User: What surface does the minibinder cover on this Pseudomonas response regulator receiver protein?

Target: MPIISVSSTEEPVSGSVVIVEDDPLMHRLIVEIFTDLGADSIGFFSADEALMHLLQSKIPCALLITDSTLPGQLYGKELAMMVHQRWPSTPIIVTTGYGTEVSRDLPAGVAFLQKPWSLDQLVQTARHMLKNGH

Starting binder: SEEDEEMEEIMEELLDLFAFLIRLRFANGEGSDEGIENLIDFFFELLDELGDIYNPEFEDELREEMGEIIEEYRQ

Modelled complex:
């Protein structure tokens, strides 16, 4: 059952979407939204667990969505930069809190969504990046 | 052997990631001794989970190489 009203008339999101979010409610909402859009969504509560999964998988994910600040040894921004270096074609969205600096030299394929952001904003950004990645 | 080649590939990947992360941490002023020791422990956890066999020679090599990377940035 969709929790957030998101238009279903747009193209489905296909492929593996890795979602890293430590807030349980937001984690569930993002995973469910992308699953409802057609993605094979996989959620983690820490960047450490997400990196382990990505290294064990032989196939890069189609999209990484990570919060910037997470429990564990890795920050979400660090995860994003490591994934970009290792898999440069994987689009990455970093959702971030207030006051996070965004570099002018941000590589193509990495986007930041600074608070306040909405789930509709997240979905639109994901669709845009998935179109341009192909 | 094929297992040794796979382990060497895993170690090369881990060392590339470690070097990148250490560089980022020092550039951000986040290269504390405690933080670096915790990262070392995390990377040994990655080796254990990605590798199928215990081999102390690979563990010794990984520790030595990570130590060299850390020393490069402490100067």
């Amino acid at each position: 059952m969709p929790i957030i009203s998101v238009s279903s008339t747009e193209e489905p999101v296909s492929g593996s979407v890795v979602i890293v979010e430590d807030d349980p409610l937001m984690h569930r909402l993002i995973v469910e939204i992308f699953t409802d859009l057609g993605a094979d969504s996989i959620g983690f509560f820490s960047a450490d667990e997400a990196l382990m999964h990505l290294l064990q998988s032989k196939i890069p994910c189609a999209l990484l969505i990570t919060d910037s600040t997470l429990p564990g040894q890795l920050y979400g921004k660090e995860l994003a930069m490591m994934v970009h270096q290792r898999w440069p074609s994987t689009p990455i969205i970093v959702t971030t809190g207030y006051g996070t600096e965004v570099s002018r030299d941000l590589p193509a394929g990495v986007a930041f969504l600074q608070k306040p952001w909405s789930l509709d904003q997240l979905v639109q950004t994901a669709r845009h990046m998935l179109k341009n990645g192909h | 052997s094929e297992e040794d080649e796979e382990m060497e590939e895993i170690m090369e990947e881990l060392l590339d990631l470690f070097a990148f992360l250490i560089r980022l941490r020092f550039a951000n002023g986040e290269g504390s001794d405690e933080g670096i020791e915790n990262l070392i422990d995390f990377f040994f956890e990655l080796l254990d989970e990605l590798g199928d066999i215990y081999n102390p020679e690979f563990e010794d090599e990984l520790r030595e190489e990570m130590g060299e990377i850390i020393e490069e940035y402490r100067q």

Expert: It covers two helical stretches and a loop. The target's Leu51, Met52, Leu55, Leu74, Met81 and Met82 form a greasy patch, bordered by polar residues such as Asp48, Gln73, Glu78, Gln85 and Arg86. Binder helices 1 and 2 lie across it. All structures and effects described here are computed, not measured.

User: The first round is p.Arg25Gly. This binder helix 1 arginine forms a salt bridge with target Glu78 and a hydrogen bond to the Gln73 backbone. Does binding go down?

Expert: Yes, predicted binding falls steeply, and no reliable pose emerges. Glycine can make neither side-chain interaction and may also loosen the helix.

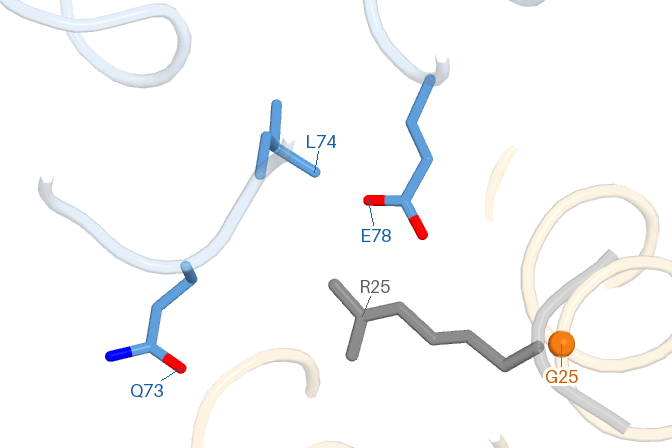
The p.Arg25Gly variant is overlaid on the earlier pose by target Gln73, Leu74 and Glu78, with the old side chain gray, the new orange and the target blue. Throughout, dashed lines are the polar contacts of just the one model drawn; the description keeps to bonds found in a majority of the models.

User: Next door, binder Leu24 rests against target Glu78. Should I worry about p.Leu24Ile?

Expert: No, it seems to leave predicted binding about level. Isoleucine touches target Met81 instead of Glu78, perhaps an even trade. The swap is not kept.

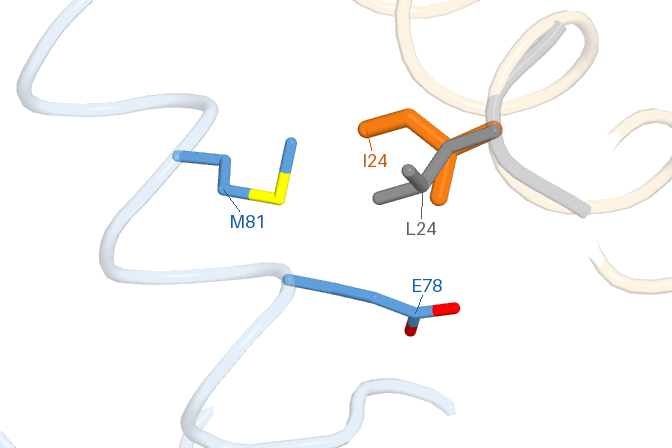
The p.Leu24Ile swap is shown with target Glu78 and Met81.

User: Binder Leu21, also in helix 1, sits against target Leu74, Glu78 and Met82. Is p.Leu21Tyr expected to enhance or reduce affinity?

Expert: It is expected to reduce it greatly. Tyrosine touches the same residues, so the contacts alone don't explain this. Its bulky ring and hydroxyl may fit poorly in a space that suits leucine.

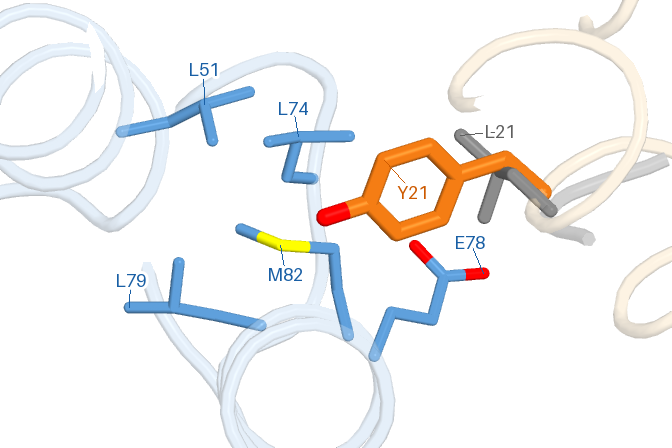
The p.Leu21Tyr swap is shown with target Leu51, Leu74, Glu78, Leu79 and Met82.

User: In binder helix 2, Phe42 meets target Asp48, Leu51, Gln73 and Leu74. Does p.Phe42Trp favor or disfavor binding?

Expert: It strongly disfavors binding in the prediction. Tryptophan keeps those neighbors except Asp48, while target Leu55 loses binder Leu50 and gains binder Leu14. The larger ring may nudge the helices out of place.

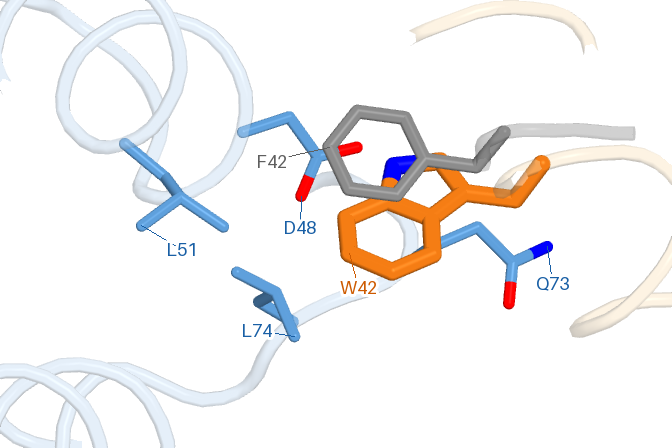
The p.Phe42Trp swap is shown with target Asp48, Leu51, Gln73 and Leu74.

User: With p.Phe42Ile replacing that same ring, does binding drop?

Expert: Yes, the predicted drop is large, and the binder's placement becomes uncertain. Being hydrophobic is apparently not enough here. Isoleucine branches close to the backbone, which may be the wrong shape.

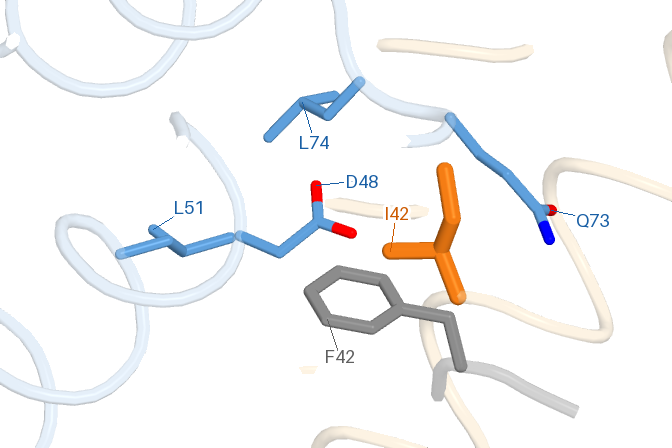
The p.Phe42Ile swap is shown with target Asp48, Leu51, Gln73 and Leu74.

User: Back to the binder leucine among target Leu74, Glu78 and Met82. Could p.Leu21Gln wreck binding?

Expert: Yes, binding is predicted to worsen severely, with no dependable pose. Glutamine is near leucine's size but polar. Together with the tyrosine result, this suggests the site needs a compact, nonpolar side chain.

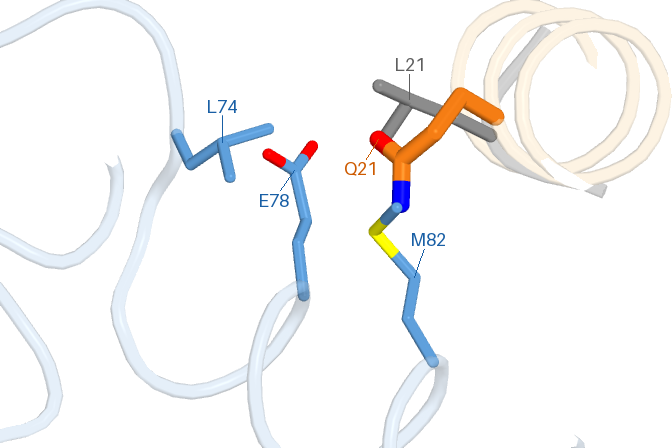
The p.Leu21Gln variant is overlaid on the earlier pose by target Leu74, Glu78 and Met82.

User: This round combines p.Glu13Tyr, p.Leu14Tyr and p.Leu24Phe in binder helix 1. Glu13 touches target Leu55 and forms a salt bridge with Arg86, Leu14 grazes Leu55, and Leu24 meets Glu78. Enhancing or reducing?

Expert: The set is expected to be strongly reducing, and no trustworthy pose is found. The salt bridge cannot form and the added rings may crowd the interface, but no single swap can be blamed.

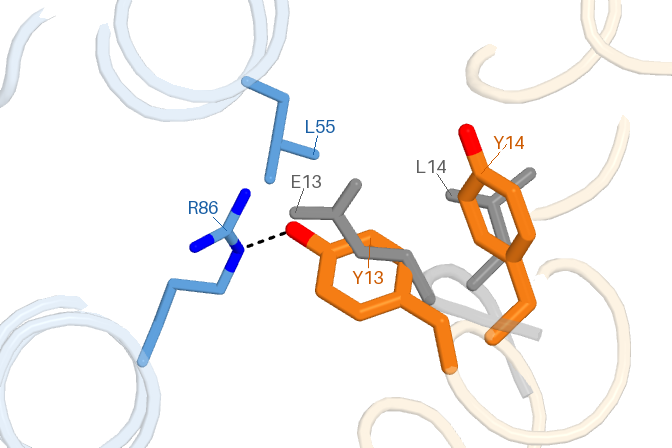
The p.Glu13Tyr and p.Leu14Tyr swaps are shown with target Leu55 and Arg86.

User: Glu30, in a binder loop, lies near the like charge of target Glu78. Comment on p.Glu30Lys.

Expert: It disfavors predicted binding. Lysine rests on target Tyr75 and forms no salt bridge with Glu78. Removing a repulsion ought to help, so the contacts leave this loss unexplained.

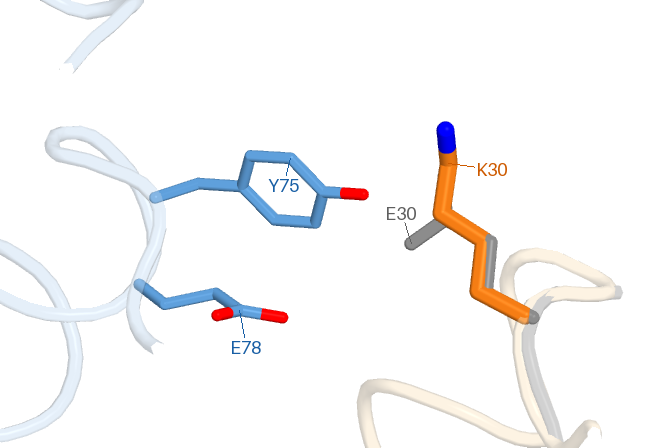
The p.Glu30Lys swap is shown with target Tyr75 and Glu78.

User: Now take p.Glu13Ile, p.Phe20Ile and p.Phe42Ala. Binder Glu13 pairs with target Arg86, Phe20 in helix 1 covers Met81, Met82 and Gln85, and Phe42 reaches Asp48, Leu51, Gln73 and Leu74. Does binding go down?

Expert: Yes, it goes down in the prediction. Binder Ile13 meets target Leu55, Lys58 and Trp87, Ile20 loses Met81, and Ala42 keeps only Gln73. Binder Glu6 and Ile10 pick up target Lys58, Leu17 trades Leu55 for Arg86, and Leu50 also leaves Leu55. The new peripheral contacts probably cannot repay the lost central packing, though the swaps cannot be separated.

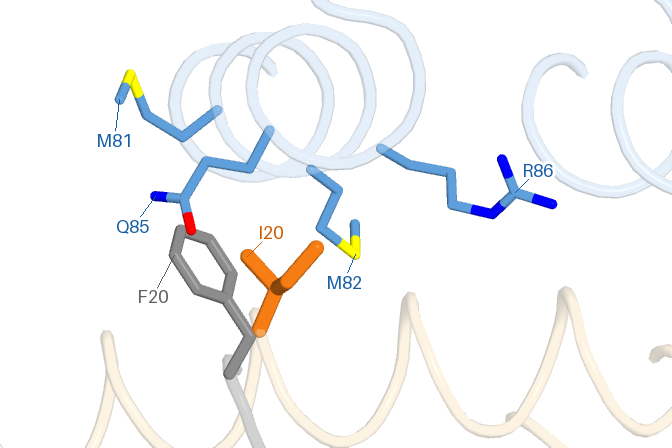
The p.Phe20Ile swap is shown with target Met81, Met82, Gln85 and Arg86.

User: Should I worry about p.Phe20Ser, p.Asn38Tyr and p.Leu50Phe? Binder Phe20 covers target Met81, Met82 and Gln85, while in helix 2 Asn38 touches Gln73 and Leu50 touches Leu55 and Gln56.

Expert: Yes, binding is predicted to be far weaker. Binder Tyr38 and Phe50 keep the same neighbors, while Ser20 hydrogen-bonds to target Gln85 but leaves both methionines. Uncovering them is a plausible cause, although the new rings could contribute.

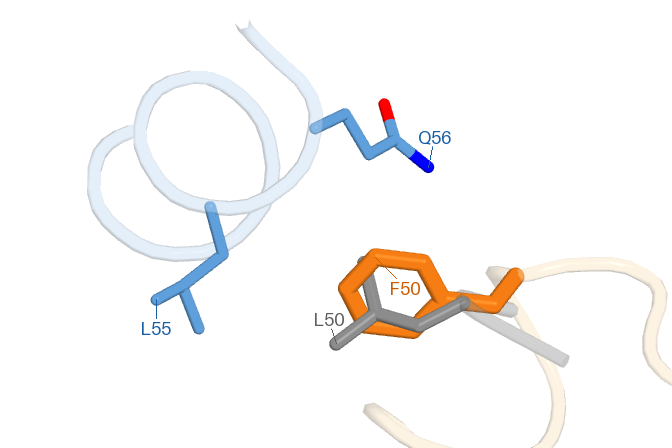
The p.Leu50Phe swap is shown with target Leu55 and Gln56.

User: What is expected of p.Leu17Ile, p.Leu39Val and p.Leu46Met? In binder helix 1, Leu17 contacts target Leu55 and Met82. In helix 2, Leu39 brushes Gln73 and Leu74, and Leu46 lies on Met52 and Leu55.

Expert: Affinity is expected to fall sharply, and the pose is unresolved. Each swap looks conservative, but isoleucine and valine suit helices less well than leucine, and all three reshape the binding face. Which matters most is unknown.

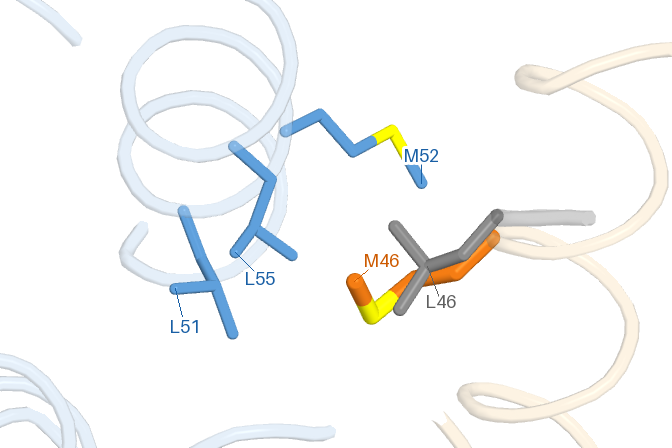
The p.Leu46Met swap is shown with target Leu51, Met52 and Leu55.

User: Does p.Phe20Tyr, at the binder ring over target Met81, Met82 and Gln85, favor or disfavor binding?

Expert: It does neither in the prediction. Tyrosine keeps the same contacts, so the ring probably does the work and the hydroxyl adds little. The starting sequence remains the working design.

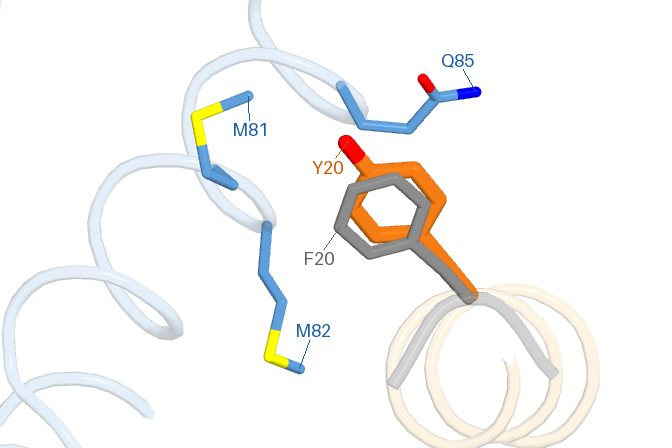
The p.Phe20Tyr swap is shown with target Met81, Met82 and Gln85.

User: Next come p.Glu13Ala, p.Asn38Gln and p.Phe43Tyr. Binder Glu13 meets target Leu55 and Arg86, Asn38 meets Gln73, and Phe43 in helix 2 skims Met82. Does binding decline?

Expert: Yes, predicted binding declines. Binder Ala13 touches target Arg86 without a salt bridge, Gln38 and Tyr43 make no lasting contact, and binder Phe42 loses target Leu51. These losses may add up, but their shares are unclear.

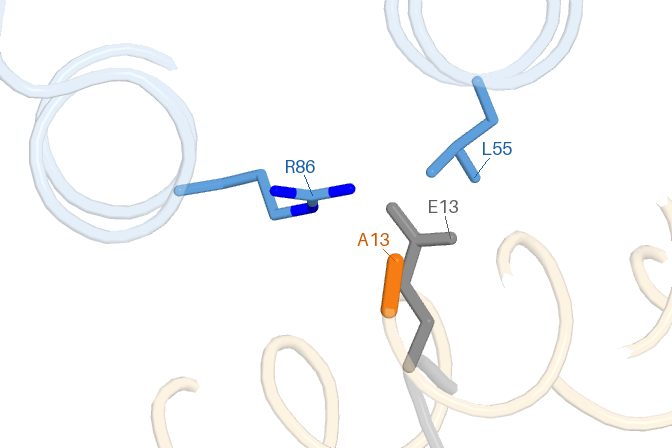
The p.Glu13Ala swap is shown with target Leu55 and Arg86.

User: Might p.Leu24Met, at the binder leucine resting on target Glu78, harm binding?

Expert: No, it is predicted to enhance it. Methionine touches both target Glu78 and Met81, whereas leucine and isoleucine each reach only one. Its long, flexible side chain probably lets it span the gap. This becomes the working design.

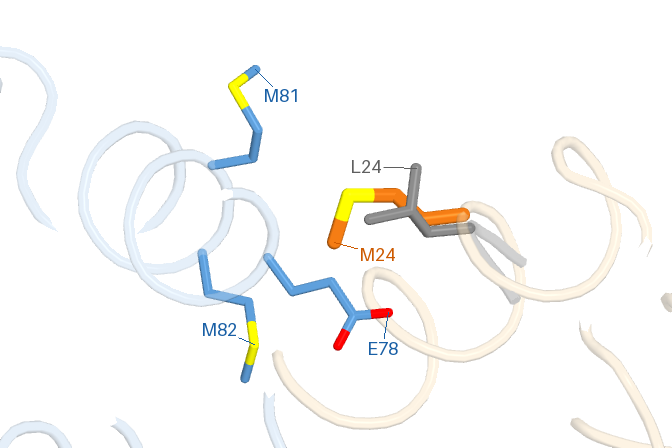
The p.Leu24Met swap is shown with target Glu78, Met81 and Met82.

User: On that background, are p.Phe20Leu, p.Phe42Leu and p.Leu46Phe enhancing or reducing? Binder Phe20 covers target Met81, Met82 and Gln85, Phe42 meets Asp48, Leu51, Gln73 and Leu74, and Leu46 meets Met52 and Leu55.

Expert: Together they are expected to be enhancing. Binder Leu20 keeps its neighbors, Leu42 retains target Asp48 and Leu74, and Phe46 takes over Leu51 while holding Met52 and Leu55. Binder Asp16 also gains a backbone hydrogen bond with target Gln85. Moving the ring a turn along helix 2 may fit the patch better, but no swap earns the credit alone. All three join the working design.

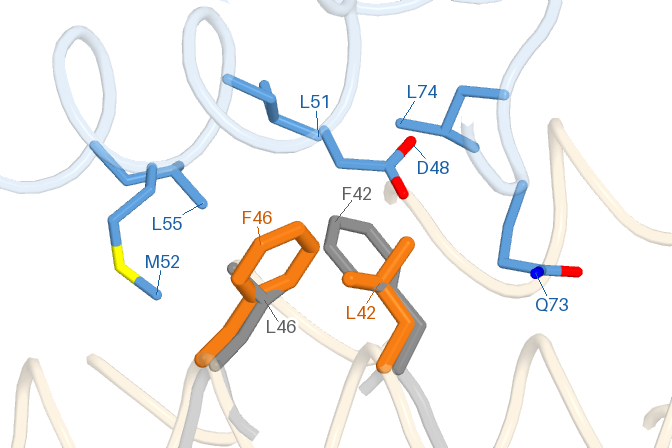
The p.Phe42Leu and p.Leu46Phe swaps are shown with target Asp48, Leu51, Met52, Leu55, Gln73 and Leu74.

User: Gly67, in binder helix 3, has no regular contact with the target. Comment on p.Gly67Ala.

Expert: It neither favors nor disfavors predicted binding. Alanine also stays clear of the target, and any helix stabilization brings no evident benefit. The swap is not kept.

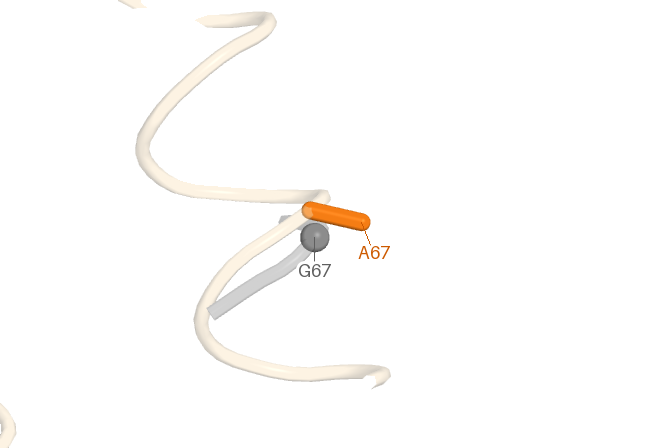
The p.Gly67Ala swap is shown with no target residue close enough to draw.

User: Binder Glu8 in helix 1, Gly31 in a loop and Met66 in helix 3 also lack steady target contacts. Does binding go down with p.Glu8Arg, p.Gly31Ala and p.Met66Ile?

Expert: Yes, it goes down in the prediction. None of the new residues engages the target, and binder Leu50 gains target Met52, so the contacts offer no explanation. An indirect effect on the binder's fold is possible. These swaps are dropped.

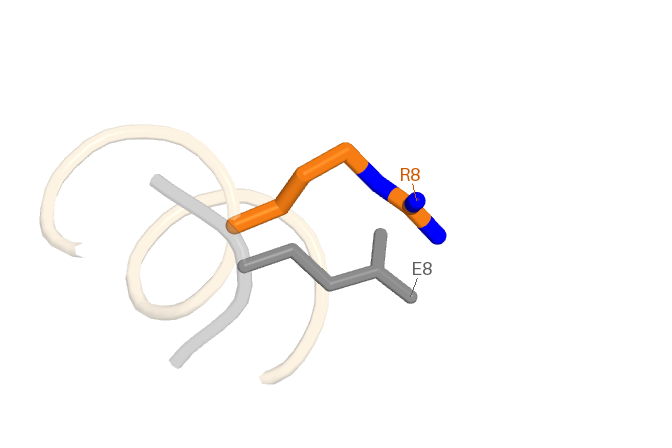
The p.Glu8Arg swap is shown with no target residue close enough to draw.

User: Which design comes out best overall?

Expert: The one carrying p.Phe20Leu, p.Leu24Met, p.Phe42Leu and p.Leu46Phe. Its predicted binding is far better than the starting design's, and its interface is modelled with confidence.

Final binder: SEEDEEMEEIMEELLDLFALLIRMRFANGEGSDEGIENLIDLFFEFLDELGDIYNPEFEDELREEMGEIIEEYRQ

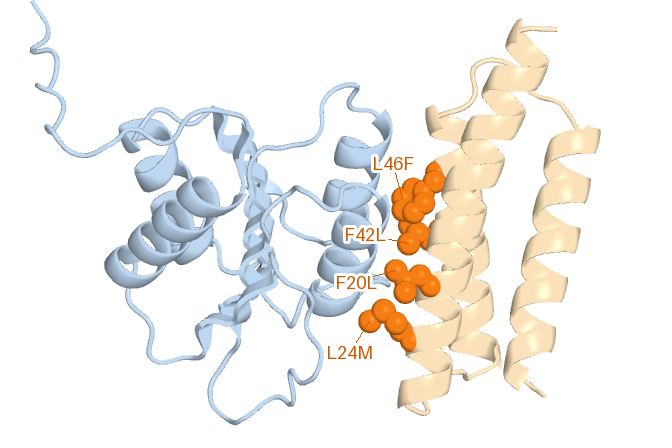
The final complex shows the target in pale blue, the binder in pale orange and the changed side chains as orange spheres.

User: So what does this target want from a binder?

Expert: The predictions favor closely fitted hydrophobic side chains, flanked by positions that pair with the target's charges. On binder helix 1, that means a compact leucine at 21 against target Leu74 and Glu78, a flexible methionine at 24 spanning Glu78 and Met81, and leucine or an aromatic ring at 20 over Met81 and Met82. On helix 2, they favor Leu42 by target Asp48 and Leu74 together with Phe46 over Leu51, Met52 and Leu55, a pairing seen only alongside Leu20. Binder Leu17 and Leu50 complete the packing.

At the edges, they favor binder Arg25 for target Glu78 and the Gln73 backbone. Binder Glu13 pairs with target Arg86 and looks worth keeping, though it is never changed alone.

They disfavor glycine at binder position 25, tyrosine or glutamine at 21, tryptophan or isoleucine at 42, and lysine at 30. Even positions away from the target call for care, since changing several together can lower predicted binding.